Client: What surface does this minibinder cover? Its target is a CRAL-TRIO domain-containing protein from a viral metagenome.

Target: METICIKCTMDPTSHSFKKISEKDGVCTYYTKPINSKLYTDTDGILSHYDNALKQIGDKKWIWIFDSDGFDLKHAMEVKTGSGIAKLLTEKYADNLLEIKIINPTWHIRTMLTAVWPFLSQTTCDKIRILKDRYYSVLEFV

Starting binder: MRRLFDWDEDERGRRLLIEYFRSPGFLEFAREATADQLAYYIRVGRRLLRLASPDQRPKVLEIIRTFEREYHAAQRREAAQRRRRGQ

Here is the predicted structure of the unmutated complex.
Amino acid sequence: METICIKCTMDPTSHSFKKISEKDGVCTYYTKPINSKLYTDTDGILSHYDNALKQIGDKKWIWIFDSDGFDLKHAMEVKTGSGIAKLLTEKYADNLLEIKIINPTWHIRTMLTAVWPFLSQTTCDKIRILKDRYYSVLEFV
Amino acid sequence: MRRLFDWDEDERGRRLLIEYFRSPGFLEFAREATADQLAYYIRVGRRLLRLASPDQRPKVLEIIRTFEREYHAAQRREAAQRRRRGQ
């Protein structure tokens, strides 16, 4: 088994991108930026995403983006947000079923505006913002 | 197609976007953006200008001027790159 991220192996709070379930050939991944101590580590985050997603091959996947605690300091990491958007558009969007943005803040809306040019229209159509109540990661396992 | 975000319908969203576009991190990123990406940011800036309060207006004008400057720089970079690849 190939190591997905050396930094997260050394400290699991380094980046926030991990598989939380796999059911019926669909892998569910979870991100919560406030839990990432190295959110400024753009290259490490992009490598982590790329390594994790290449290992799922042709399987479909769902991305749960937990915005709880997402604020201006996260939104200001434009290279991280745009880099992930570009990575998805270029390599991993074909098997992406849905992006669920849960517990949204106004700052996540700002960040989405900035990364919009890096997303294909088909990727944009897969984004759902769930703002009706608080959602726990346990609801998606 | 539904719009993903309604930043232009709420003053809080507009204020946060103005502050974001003026931040040093975004401005550094904008210097590396493509002409197409900057054309999008100019379009957003112009919508912000239509909705801006009197105290926000100078800030939005500066945002638009910055994006226009970077747009023309990006066009020059991209034209130069096309000439080198044509060799």

Consultant: A mostly helical, largely hydrophobic one. The binder's first helix lies across target W106, H107, T110, T113 and A114. Its second covers target V78, K79 and S82, its third meets target W116, P117 and F118, and its N-terminal loop runs past target R109 and L112. All structures and binding effects here are computed, not measured.

Client: In the first trial, does the binder mutation L17N favour or disfavour complex formation?

Consultant: It is predicted to disfavour it. L17, in the first helix, rests against target T113. The asparagine variant cannot be placed reliably, so its contacts are unknown, but a polar amide is plausibly a poor substitute for leucine's nonpolar packing. The starting sequence remains the working design.

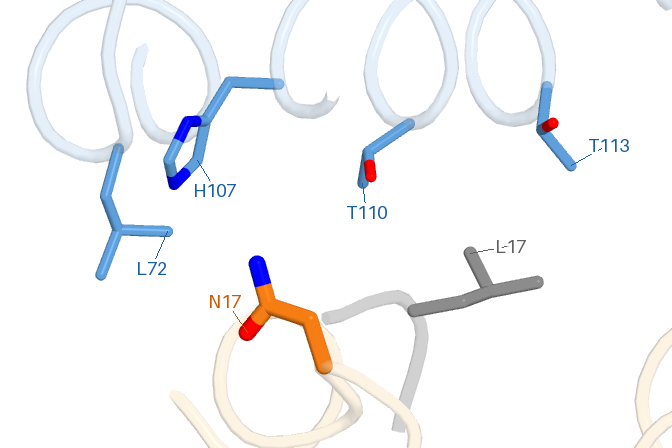
L17N overlaid on the earlier pose, with the old side chain gray, the new one orange, and target L72, H107, T110 and T113 blue. Dashes in these pictures mark polar contacts in a single prediction; the description keeps to bonds found in a majority of the models.

Client: Suppose someone swaps in L16Y. Is that an upgrade for binding?

Consultant: Yes, a large predicted upgrade. Both side chains at this first-helix position lie against target W106 and H107, and binder F26 now reaches target A114. Tyrosine's broad ring probably fits those two aromatic neighbours better than leucine does. L16Y enters the working design.

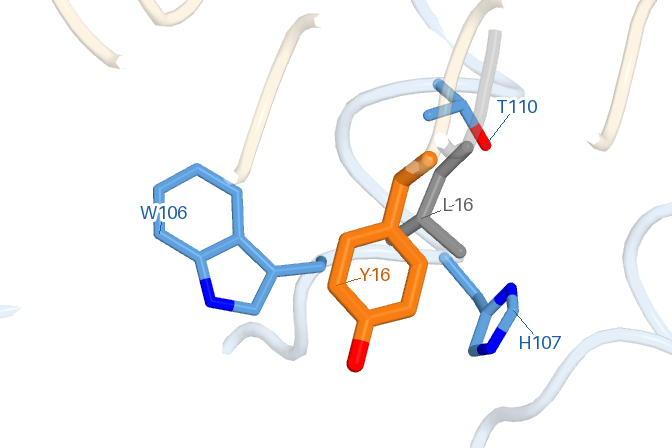
L16Y with target W106, H107 and T110.

Client: Up, down or flat: how does L17F affect binding?

Consultant: Down, in the prediction. Phenylalanine touches target T110 and T113, as leucine now does, but binder R12, F26 and Y40 lose contact with target W106, V78 and W116, respectively. The bulkier ring may nudge the binder out of position. Leucine stays.

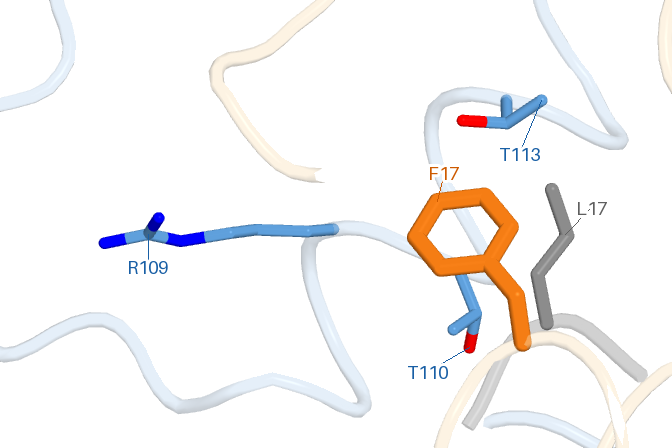
L17F with target R109, T110 and T113.

Client: Imagine the working design with only F5M+F26W changed. How does its affinity compare?

Consultant: Its predicted affinity is far lower. F5, in the loop, contacts target W106, R109 and T110, while F26, in the second helix, contacts target V78 and A114. The variant has no dependable bound arrangement. Losing one ring or enlarging the other could be responsible, and neither mutation is kept.

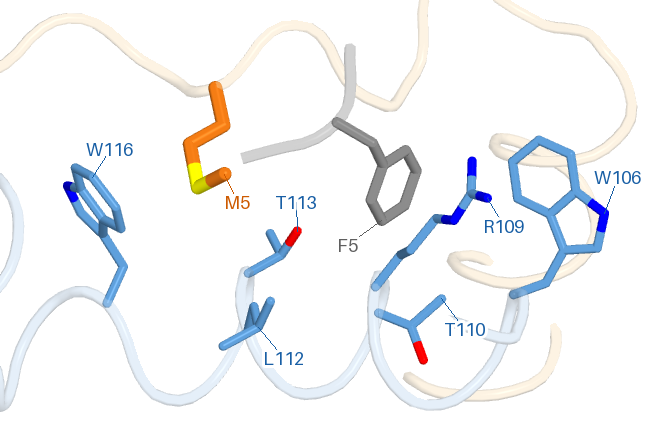
F5M overlaid on the earlier pose, with target W106, R109, T110, L112, T113 and W116.

Client: What does L4Y do to the strength of the complex?

Consultant: Nothing notable, as modelled. The loop leucine leans on target W116, whereas tyrosine only grazes target T113, and binder F5 loses target R109. Those contacts seem dispensable here. L4 remains.

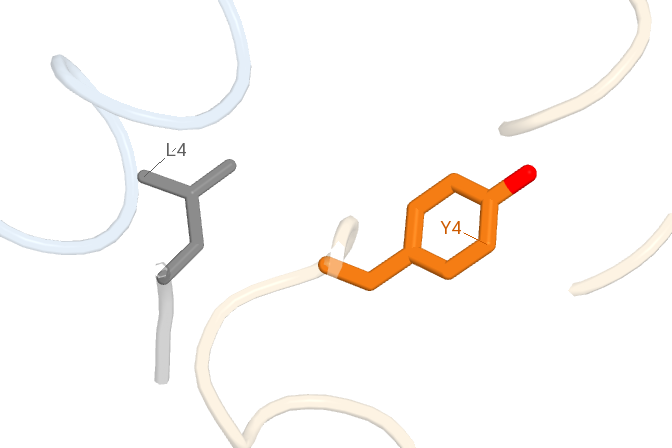
L4Y with the old binder overlaid on the new pose and no target residue near enough to show.

Client: Q37V: keep or toss, binding-wise?

Consultant: Keep; predicted binding improves. In the third helix, glutamine touches target F118, while valine meets both P117 and F118. Binder F29 gains target K79 and S82, although binder F5 loses target R109 and binder Y41 loses target P117. A compact nonpolar side chain plausibly suits this hydrophobic patch. The working design now carries L16Y+Q37V.

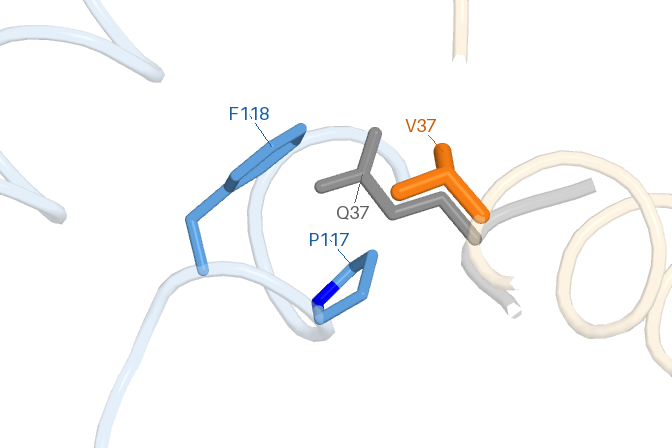
Q37V with target P117 and F118.

Client: Is complex formation favoured or disfavoured by E19Q?

Consultant: Neither, by the prediction. Glutamate in the first helix skims target L72, and glutamine settles more fully against it. Removing the charge beside that leucine brings no evident benefit, so E19 stays.

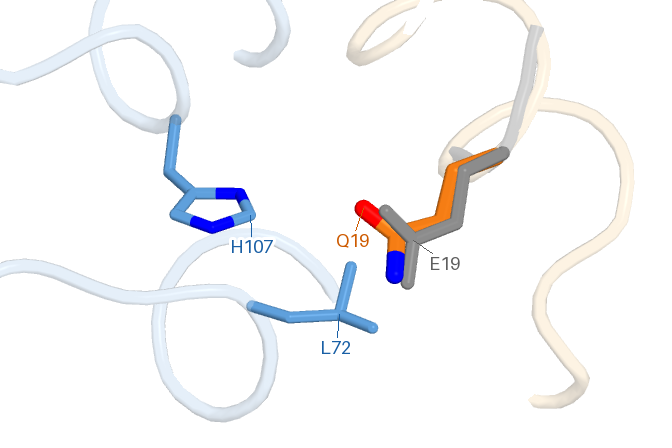
E19Q with target L72 and H107.

Client: Would swapping in D10N be an upgrade?

Consultant: No, the computed result is more of a wash. Aspartate and the similarly shaped asparagine both touch target W106 from the loop, suggesting that this contact does not need the charge. D10 is retained.

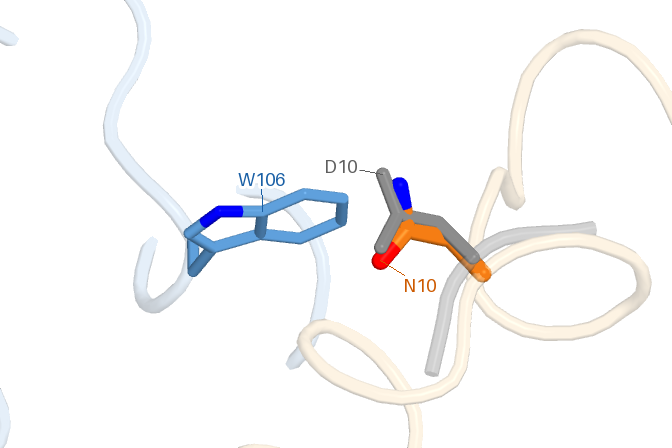
D10N with target W106.

Client: Does binding go up, go down or stay flat with D6Q?

Consultant: It is predicted to stay flat. Loop residue D6 touches target W106 and forms salt bridges with target R109 and K131, whereas glutamine finds no lasting partner. Binder L4 also loses target W116, but binder R2 moves against it and hydrogen-bonds to the target backbone at W116 and L119. That rearrangement may offset the losses. The working design keeps D6.

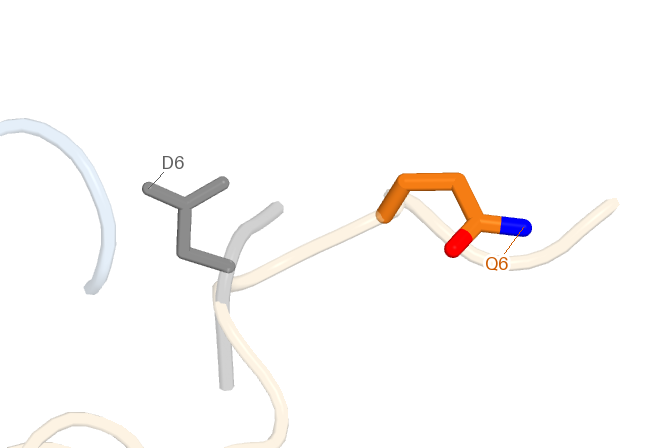
D6Q with the old binder overlaid on the new pose and no target residue within drawing range.

Client: Picture a version differing only by L4V. Where does its affinity stand?

Consultant: Expected affinity is comparable. Leucine reaches target W116 and I127 in the working design, and the shorter valine keeps only W116. As with tyrosine, this loop position appears tolerant. The mutation is not carried forward.

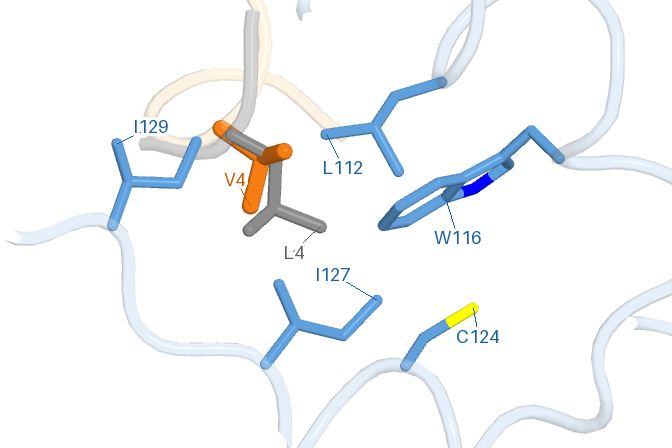
L4V with target L112, W116, C124, I127 and I129.

Client: How does D6F+V37W change the strength of the complex?

Consultant: It greatly weakens the modelled complex. Phenylalanine gives up D6's salt bridges and its contact with target W106, with no stable replacement. Tryptophan keeps target P117 and F118 and extends to K86. Binder R2 and F5 gain target W116 and R109, while binder L4 and S23 lose target W116 and M76.

Since D6Q sheds the same bridges without a clear cost, their loss alone is an unlikely explanation. Crowding at position 37 or an unpartnered hydrophobic ring at position 6 could contribute, but the pair cannot be separated. Both are dropped.

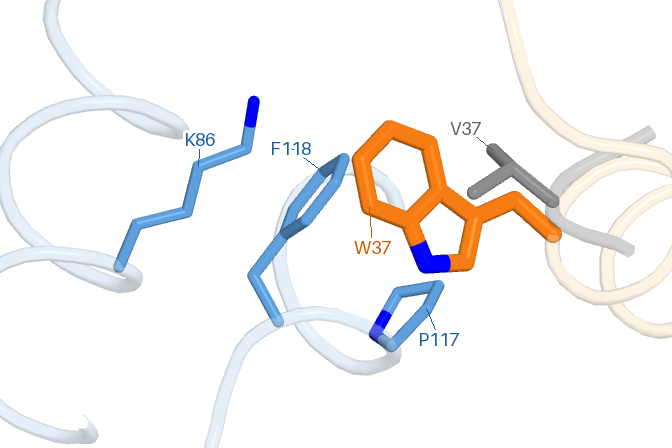
V37W with target K86, P117 and F118.

Client: Keep or toss Y20I?

Consultant: Toss; predicted binding worsens. From the first helix, Y20 hydrogen-bonds to the backbone of target A75 and lies against target A75, T110 and A114. Isoleucine, shorter and without a hydroxyl, loses the bond and A114. Binder F26 also loses target A114, and binder F29 and E32 let go of target K79. New contacts from binder F5, W7 and Y16 apparently cannot compensate, which suggests that tyrosine helps seat the neighbouring helix too.

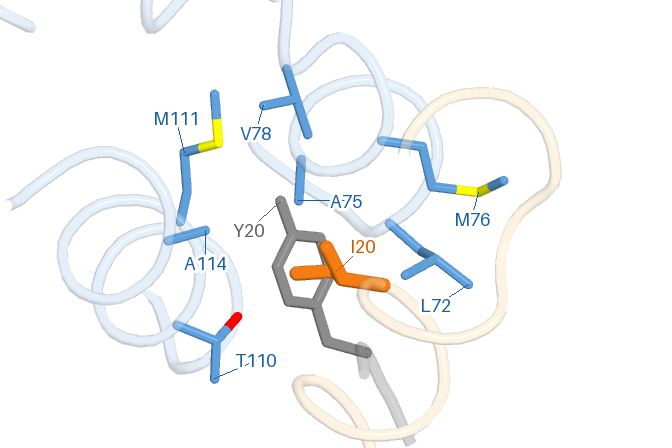
Y20I among target residues including A75, T110 and A114.

Client: Does S23I favour or disfavour formation of the complex?

Consultant: Neither; predicted formation is about the same. In the loop between the first two helices, serine touches target M76, while isoleucine touches target L72 instead. Binder F26 loses target A114, and binder E32 loses its salt bridge to target K79, perhaps cancelling any hydrophobic gain. S23 stays.

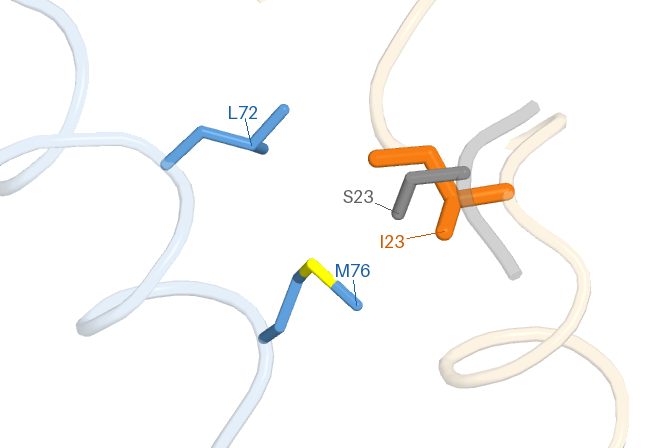
S23I with target L72 and M76.

Client: Suppose R12Y goes in. Is that an upgrade?

Consultant: No, it is predicted to be a wash. Either side chain in this first-helix position rests on target W106, and binder W7 picks up target L112. An extra aromatic ring near that target tryptophan seems not to be enough by itself. The working design is unchanged.

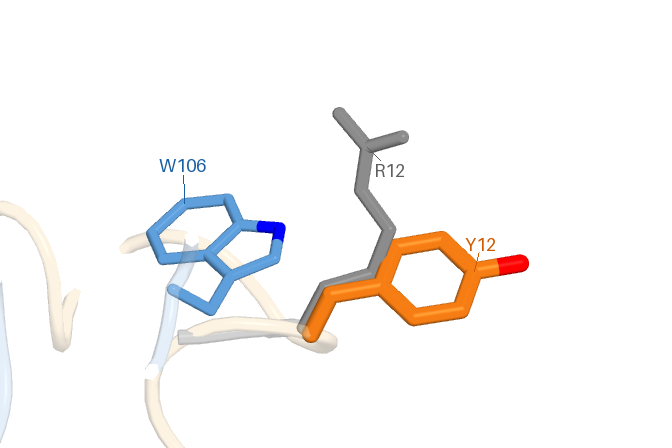
R12Y with target W106.

Client: Up, down or flat for V37T?

Consultant: Flat, as computed. Threonine retains target F118 but loses valine's contact with target P117. It has nearly valine's shape, with a hydroxyl replacing a methyl, so compact branching may matter more here than being wholly nonpolar. Valine remains.

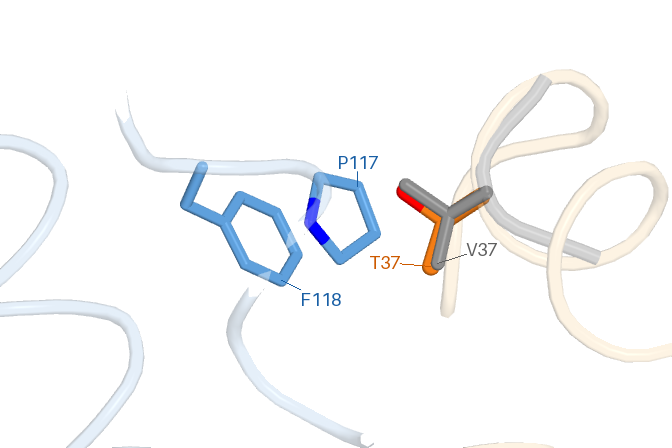
V37T with target P117 and F118.

Client: Imagine E9L+R12E as the only difference. How does affinity compare?

Consultant: Predicted affinity is higher than the working design's. Loop position 9 has no persistent target contact before or after, and position 12 touches target W106 either way. Binder R2 gains packing against target W116 and hydrogen bonds to the target backbone at W116 and L119. Meanwhile, binder L4 and D10 lose target W116 and W106, and binder Y40 loses its hydrogen bond to target T113.

These contacts do not clearly explain the gain, since R2 makes the same move with D6Q. Glutamate might suit the positive charge of nearby target R109, but neither mutation can be credited alone. Both join the working design.

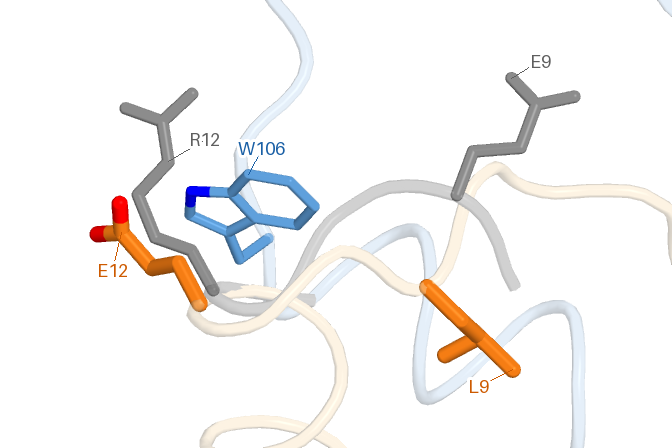
E9L+R12E with target W106.

Client: What does G13D do to the complex's strength?

Consultant: It weakens it sharply in the prediction. Glycine in the first helix just brushes target W106, and aspartate forms a salt bridge with target R109. However, binder W7, E19 and F26 lose target W106, L72 and A114, respectively. Glycine's lack of a side chain may allow a close approach that is worth more than the bridge. G13 stays.

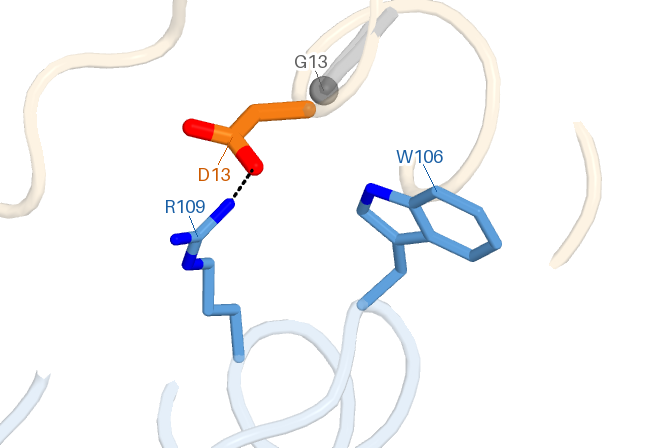
G13D with target W106 and R109.

Client: Which design comes out best overall?

Consultant: The one carrying E9L+R12E+L16Y+Q37V. It is predicted to bind far better than the start, and its interface is modelled with confidence.

Final binder: MRRLFDWDLDEEGRRYLIEYFRSPGFLEFAREATADVLAYYIRVGRRLLRLASPDQRPKVLEIIRTFEREYHAAQRREAAQRRRRGQ

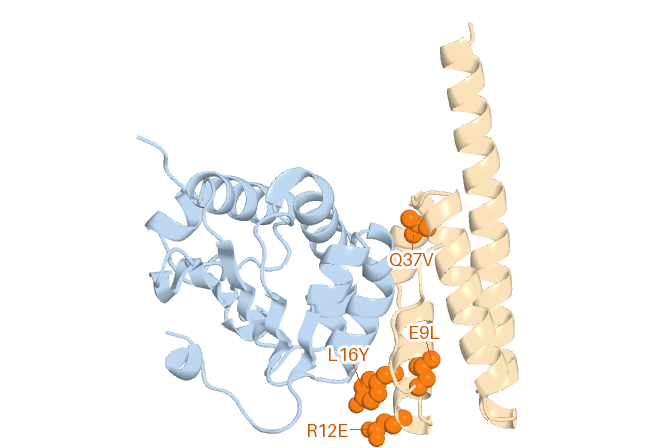
The whole final complex, with the target pale blue, the binder pale orange, and the E9L, R12E, L16Y and Q37V side chains as orange spheres.

Client: So what does this target want from a binder?

Consultant: The predictions favour aromatic and nonpolar side chains sized to their sites. On the binder's first helix, that means tyrosine at 16 against target W106 and H107, leucine at 17 against target T110 and T113, and tyrosine at 20 reaching the backbone of target A75. Binder position 37 suits a compact valine or threonine beside target F118, and E9L+R12E is favoured as a pair.

Binder F5, W7, F26, F29, Y40 and Y41 supply further aromatic packing, and binder R3 and E32 form salt bridges with target D125 and K79, though none is tested alone. Binder positions 4, 10, 19 and 23 tolerate the substitutions tried.

The predictions argue against asparagine or phenylalanine at 17, isoleucine at 20, and the pairs F5M+F26W and D6F+V37W. They also favour glycine over aspartate at 13, where a new salt bridge comes with lost packing elsewhere.